User: The surface this binder covers is a mostly helical patch, with adjoining loops, on a HAD family phosphatase from a Chloroflexota bacterium.

The target sequence is: MNSRAHAVIFDLDGLIVDTEPLHQESFNVLLARYGIDYVIAEEEYGREFVGVPVQENFDYLVARFKFPISIPKLIEERERIFISLVSDPRNLSVLPGARELIDRLNARGIPLALATGSARDEASAMLRGIGITNHFRAIVTASEVKRGKPAPDIYLRALEELGISGDECIALEDSASGVAAAQSAGLRVIAVPNRFTRHQDLSRANACVESLAEVNIGN

The starting minibinder is: MTDEEIVQKARDFAETHSKDEFYDAIKEAGMTREDALRLSDLMIDNPEYSRALQFLADVLRRLRR

Structure prediction before any mutation:
Amino acid sequence: MNSRAHAVIFDLDGLIVDTEPLHQESFNVLLARYGIDYVIAEEEYGREFVGVPVQENFDYLVARFKFPISIPKLIEERERIFISLVSDPRNLSVLPGARELIDRLNARGIPLALATGSARDEASAMLRGIGITNHFRAIVTASEVKRGKPAPDIYLRALEELGISGDECIALEDSASGVAAAQSAGLRVIAVPNRFTRHQDLSRANACVESLAEVNIGN
Amino acid sequence: MTDEEIVQKARDFAETHSKDEFYDAIKEAGMTREDALRLSDLMIDNPEYSRALQFLADVLRRLRR
């Protein structure tokens, strides 16, 4: 796939770093801490948790299991567990082609930005852990915007920081909500689904490829 | 032993042994489920302990209240 762009904006979760297994693990650590003899397997995690707001994740869990604390406190504890997991570089898996594409685009002098639904401390820990913090001219996280994907806010902020218009950029996204966010901000979008997002409707994307190794940004 | 010393020993053990060996060591030390939960509280905010925390989650699932 060949696309021309003056800048490229990357998603992080499920595109550069395979983070869903760590989200899954954070829920399972939480269950264990509350004495629940149950492990959420990958199939159940993908079906019931991925792409679902965190409140609904916990509505699902409290319908099945008893917890002695409120959902807001459960959410907070799960987040503390998650940040601990992603802060250990040994837990981080880079998705195919991501490092190579980032290096190749940097070598061509194409400015890169990150537009992630992760909080800033989570994103920072992941980028440090895989050694690519300095590869992005702009890093925009959930911490800097009021509305998350599929609202365009995160992509509009990234364009502002790059000083470039949306029609000059390509976004790389793994999910339908990310594709919608980028499209609403005026970017062309290449969808790169993973095993958790390939079932989603990605037809709004301008192209869809199997991995970042297949992405070719034209002159 | 202080909590800090126990946490550090658990962390060091988790770095060099399997999950099952960790569980066996916890049982041999006579640690209760309450003890394991308390250790997990001490570990949860420090990424140095992330592996030990994951192993301790396994301990918590396998020990009865």
């Amino acid at each position: 796939m060949n696309s021309r762009a003056h800048a490229v904006i990357f998603d992080l979760d499920g595109l550069i770093v395979d983070t869903e297994p760590l989200h899954q693990e954070s829920f399972n650590v939480l269950l264990a801490r509350y004495g629940i003899d149950y492990v959420i397997a990958e199939e159940e995690y993908g079906r019931e948790f991925v792409g679902v707001p965190v409140q609904e994740n916990f509505d699902y869990l409290v319908a099945r299991f008893k917890f002695p604390i409120s959902i807001p406190k459960l959410i907070e504890e799960r987040e503390r567990i998650f940040i601990s997991l992603v802060s250990d570089p040994r837990n981080l898996s880079v998705l195919p082609g991501a490092r190579e594409l980032i290096d190749r685009l940097n070598a061509r002098g194409i400015p890169l930005a990150l537009a992630t639904g992760s909080a800033r401390d989570e994103a920072s820990a992941m980028l440090r852990g895989i050694g690519i913090t300095n590869h992005f001219r702009a890093i925009v996280t959930a911490s800097e915007v009021k509305r998350g994907k599929p609202a365009p806010d995160i992509y509009l902020r990234a364009l502002e920081e790059l000083g470039i218009s949306g029609d000059e950029c390509i976004a790389l996204e793994d999910s339908a909500s990310g594709v919608a966010a980028a499209q609403s901000a005026g970017l062309r979008v290449i969808a790169v689904p993973n095993r958790f997002t390939r079932h989603q409707d990605l037809s709004r994307a301008n192209a869809c490829v199997e991995s970042l190794a297949e992405v070719n940004i034209g002159n | 032993m202080t909590d800090e010393e126990i946490v550090q020993k658990a962390r060091d053990f988790a770095e060099t042994h399997s999950k099952d060996e960790f569980y066996d060591a916890i049982k041999e030390a006579g640690m209760t489920r309450e003890d394991a939960l308390r250790l997990s509280d001490l570990m949860i905010d420090n990424p140095e302990y992330s592996r030990a925390l994951q192993f301790l989650a396994d301990v918590l699932r396998r020990l009865r209240r």

How do the two meet?

Advisor: The binder's third and fourth helices, and the loop between them, lie across the target's Val29, Ala32, Ile81 and Leu85. Salt bridges reach the target's Arg33, Arg80 and Arg90. All structures and outcomes here are computed, with each effect taken from a model's assessment of the interface rather than a measurement. Each variant is built on the working design, the best so far, and compared with it.

User: In the binder's first helix, Glu15 forms a salt bridge with the target's Arg90. What does Glu15 to Asp do?

Advisor: It gives a better predicted binder and becomes the working design. The bridge remains, while the binder's Gln54 loses a hydrogen bond to the target's Glu25. The shorter acid may hold its charge in place more easily, though the contacts show no clear gain.

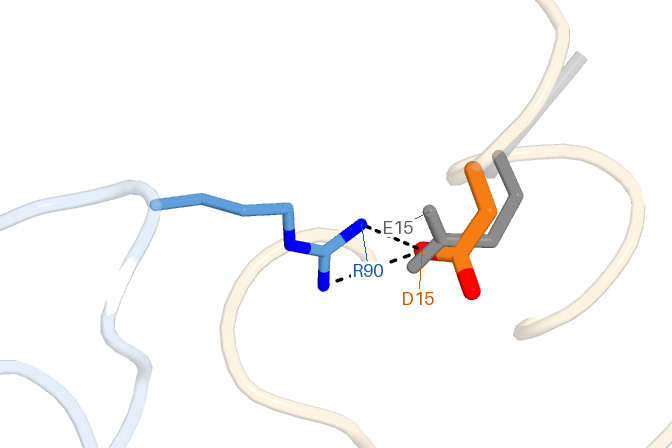
Glu15 to Asp beside the target's Arg90, with the old side chain gray, the new one orange and target residues blue. Each close-up shows one of several predicted models, with close polar atoms joined by dashes; a bond that most other predictions lack is treated as absent in the text.

User: The binder's Leu37, in the third helix, rests against the target's Arg33, and its loop residue Pro47 against the target's Ser87. What about Leu37 to Glu with Pro47 to His?

Advisor: This variant is a far poorer predicted binder, and the model cannot place it reliably. Losing leucine's nonpolar surface or proline's rigidity could be responsible, but the two effects cannot be separated.

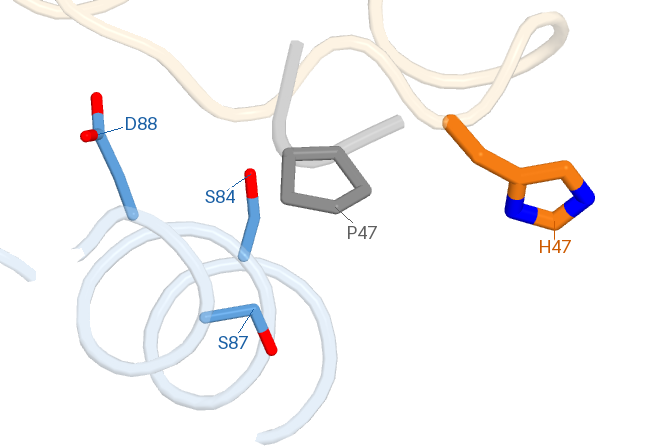
Pro47 to His, laid onto the earlier design's pose, near the target's Ser84, Ser87 and Asp88.

User: Ser50, in the binder's fourth helix, touches the target's Leu85 and hydrogen-bonds to its Asp88. How does Ser50 to Thr fare?

Advisor: It is a much poorer predicted binder. Threonine still touches both residues, but hydrogen-bonds to the target's Ser84 instead of Asp88. Its extra methyl group probably forces a different fit in a tight space.

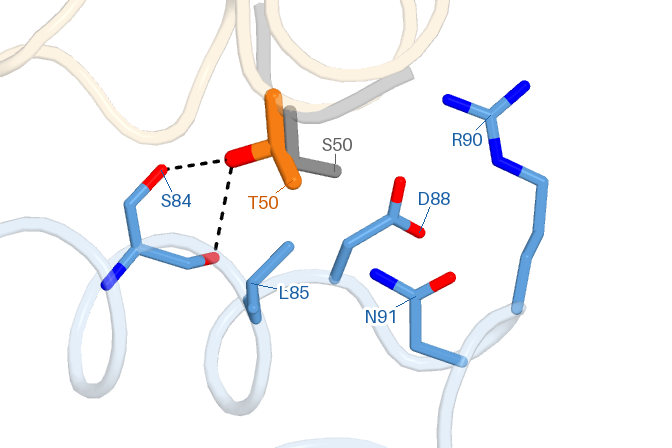
Ser50 to Thr among the target's Ser84, Leu85, Asp88, Arg90 and Asn91.

User: And Glu48 to Leu? That binder loop residue only grazes the target's Arg90.

Advisor: The variant is an equally good predicted binder, or nearly so, and Glu48 stays. Leucine makes no consistent contact, suggesting this side chain contributes little to the interface.

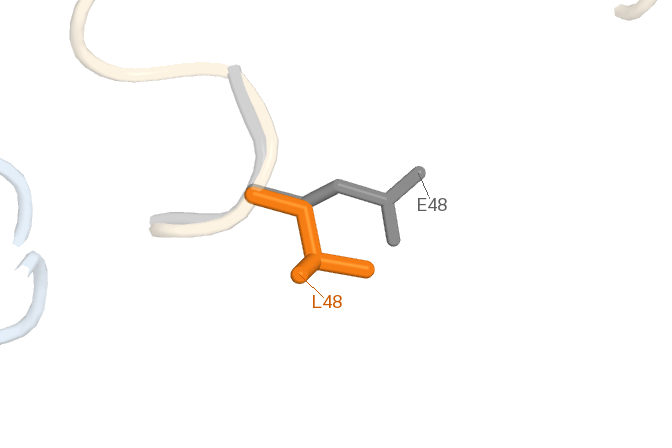
Glu48 to Leu, with no target residue close enough to draw.

User: Back at the binder's Ser50, against the target's Leu85 and Asp88, what happens with Ser50 to Leu?

Advisor: The result is a far poorer predicted binder with no dependable pose. Leucine is bulkier and cannot hydrogen-bond to Asp88, and either could matter.

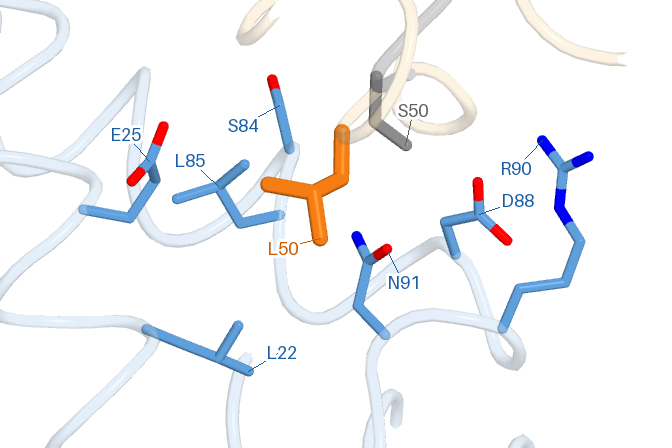
Ser50 to Leu, with target residues including Glu25, Leu85, Asp88 and Asn91.

User: Suppose the binder takes Pro47 to His and Ser50 to Trp together, where it touches the target's Ser87, Leu85 and Asp88.

Advisor: That makes a much poorer predicted binder. His47 lies against the target's Ser84 and Ser87, while Trp50 leaves Leu85 and Asp88 for the target's Asn91. The binder's Arg11 also comes near the target's Arg90, pairing like charges. The large ring plausibly disturbs the fit, though histidine may share the blame.

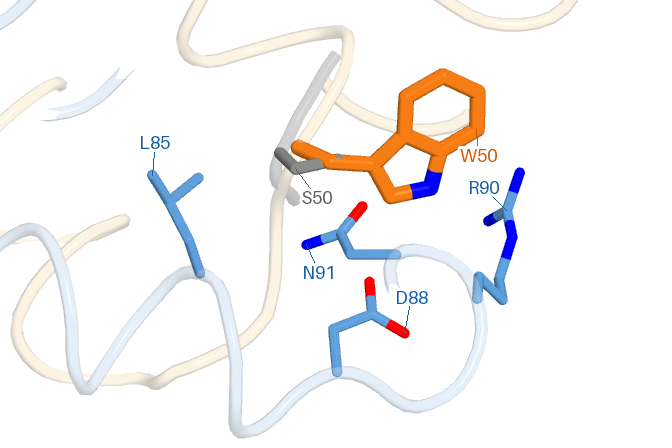
Ser50 to Trp, with the old binder laid onto the new pose, near the target's Leu85, Asp88, Arg90 and Asn91.

User: Ile44, in the binder's third helix, nestles against the target's Arg33, Glu77 and Ile81. What about Ile44 to Glu, plus Glu48 to His at the loop position skimming the target's Arg90?

Advisor: This is a far poorer predicted binder, and its placement is uncertain. Since position 48 tolerates leucine, I suspect Glu44, which would replace nonpolar packing with a negative charge near Glu77. Neither change is tested alone, however.

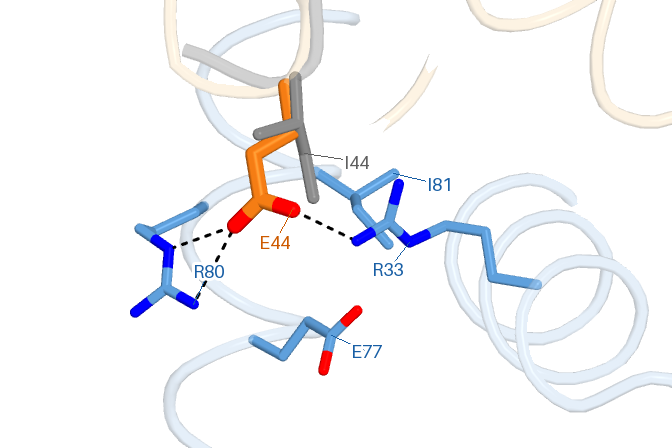
Ile44 to Glu beside the target's Arg33, Glu77, Arg80 and Ile81.

User: The binder has its own Arg33, in the third helix, hydrogen-bonded to the backbone of the target's Ala32. What does Arg33 to Ser do?

Advisor: It yields a better predicted binder, so the working design now carries Asp15 and Ser33. Serine has no lasting target contact, but the binder's Ile44 gains one with the target's Arg80. Removing a positive charge near the target's Arg33 may be worth more than the lost bond.

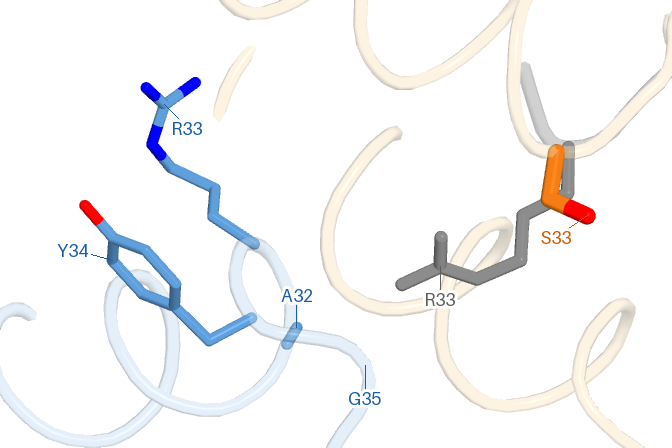
The binder's Arg33 to Ser near the target's Ala32, Arg33, Tyr34 and Gly35.

User: With the binder's Ser33 free of steady contacts and its Leu37 against the target's Arg33, how about Ser33 to Phe and Leu37 to Tyr?

Advisor: Together they make a better predicted binder, and both join the working design. Phe33 rests on the target's Gly35, while Tyr37 both packs against the target's Arg33 and hydrogen-bonds to it. Glycine leaves backbone exposed for a ring to cover, and tyrosine offers arginine a flat face and a hydroxyl. Either change, or both, could account for the gain.

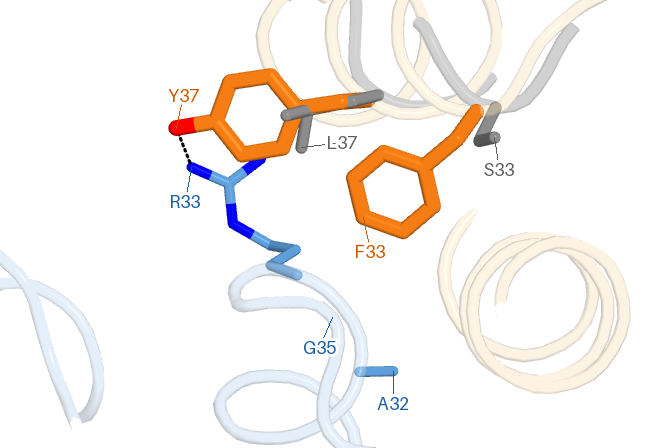
Leu37 to Tyr and Ser33 to Phe beside the target's Ala32, Arg33 and Gly35.

User: Asp45, in the binder's loop, forms a salt bridge with the target's Arg80. What comes of Asp45 to Glu?

Advisor: A poorer predicted binder. The bridge survives, but the binder's Arg61 loses its hydrogen bond to the backbone of the target's Asn28. The longer side chain may shift how the binder sits.

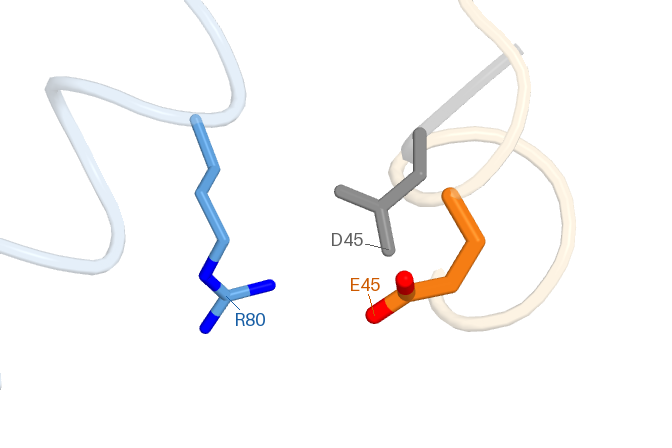
Asp45 to Glu beside the target's Arg80.

User: At the binder's tail, Arg65 touches the target's Asp37 and forms a salt bridge with it. What about Arg65 to Leu?

Advisor: The variant is a poorer predicted binder. Leucine finds no stable contact, so losing the charge pair is the likely cost.

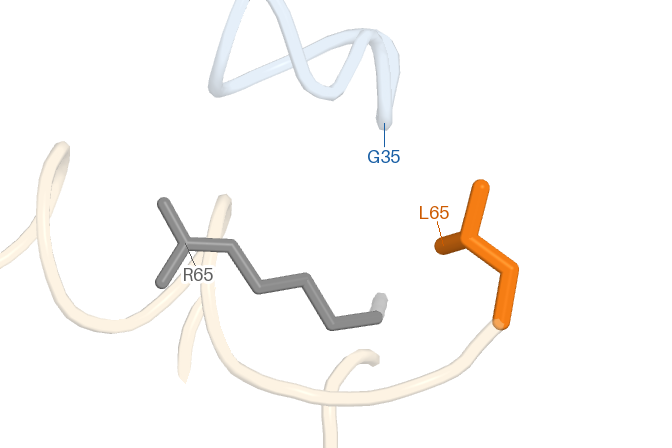
Arg65 to Leu, with the old binder laid onto the new pose, near the target's Gly35.

User: The binder's Ser50 now touches the target's Leu85 and hydrogen-bonds to its Asp88 and Asn91. How does Ser50 to Asn compare?

Advisor: It is a far poorer predicted binder. Asparagine trades both bonds for one to the backbone of the target's Ser84, and the bridge from the binder's Asp15 to Arg90 disappears. Polarity alone seems insufficient, since every replacement tried here is larger than serine and fares badly.

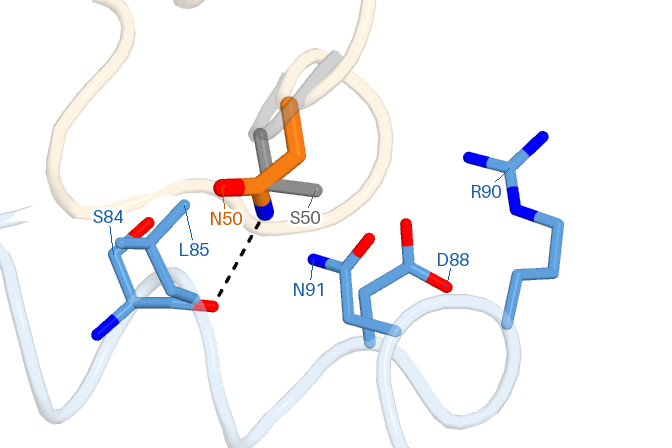
Ser50 to Asn among the target's Ser84, Leu85, Asp88, Arg90 and Asn91.

User: Asn46, in the binder's loop, just brushes the target's Ser84. And Asn46 to Leu?

Advisor: That change gives a poorer predicted binder. Leucine brushes Ser84 just as lightly, so the contacts do not explain it. Asparagine may help shape the loop.

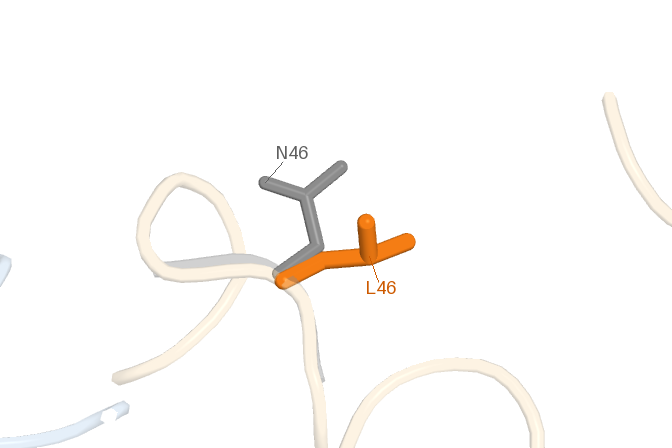
Asn46 to Leu, with no target residue near enough to show.

User: Ala57, in the binder's fourth helix, sits against the target's Val29. What does Ala57 to Val do?

Advisor: It produces a much poorer predicted binder. Valine also reaches the target's Ala32, but the binder's Gln54 and Arg65 lose packing against the target's Glu25 and Asp37, respectively. The branched side chain may prop the helix away, and valine is also less suited to helices than alanine.

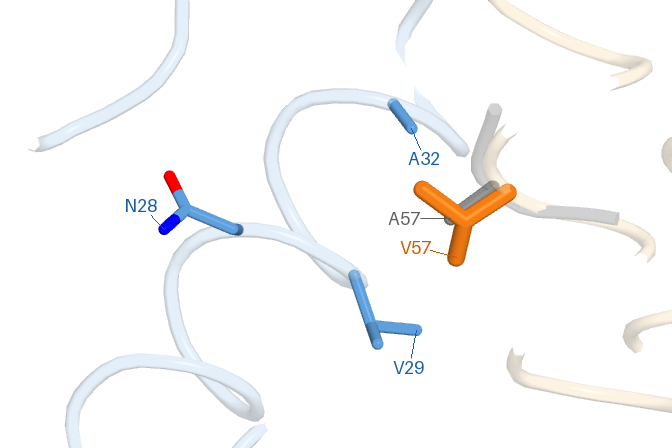
Ala57 to Val beside the target's Asn28, Val29 and Ala32.

User: The binder's Tyr37 lies against the target's Arg33 and hydrogen-bonds to it. What about Tyr37 to Arg?

Advisor: It is neither a clearly better nor a clearly poorer predicted binder, so Tyr37 stays. Arginine keeps the packing and hydrogen-bonds to the target's Tyr34 and Arg33 backbone, which may offset bringing two positive charges together.

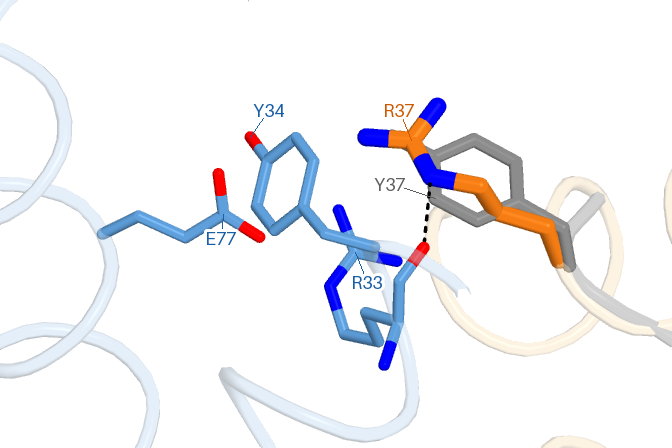
Tyr37 to Arg near the target's Arg33, Tyr34 and Glu77.

User: Which design comes out best overall?

Advisor: The working design with Asp15, Phe33 and Tyr37 is a far better predicted binder than the start, and its interface is modelled with confidence.

Its sequence is: MTDEEIVQKARDFADTHSKDEFYDAIKEAGMTFEDAYRLSDLMIDNPEYSRALQFLADVLRRLRR

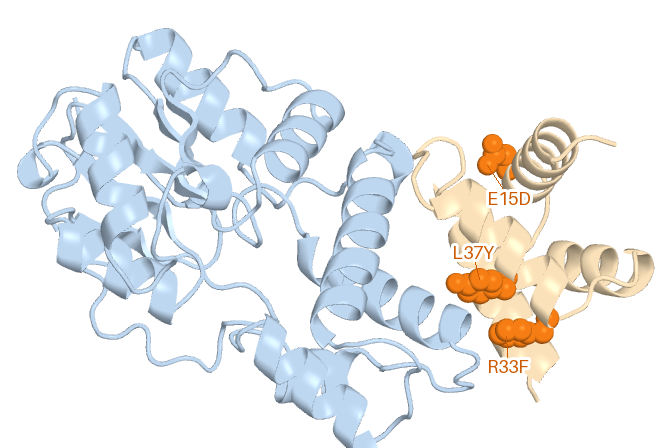
The final complex, with the target pale blue, the binder pale orange and side chains that differ from the start as orange spheres.

User: What does this target want from a binder?

Advisor: The predictions favor small side chains where the fit appears tight: Ser50 against the target's Leu85, Asp88 and Asn91, and Ala57 against its Val29. Enlarging either is the clearest thing to avoid.

They also favor complementary charges, with the binder's Asp15 facing Arg90, Asp45 facing Arg80 and Arg65 facing Asp37. At both acidic positions, aspartate does better than glutamate. Near the target's Gly35 and Arg33, the binder's Phe33 and Tyr37 are favored as a pair, though arginine serves about as well at 37.

The binder's Asp41 bridges to the target's Arg33, and Leu53 and Leu60 supply nonpolar packing, but none of these is varied. Keeping Ile44 and Pro47 looks prudent, although they are changed only alongside other residues. In the loop, position 48 tolerates leucine, while position 46 is better left as asparagine.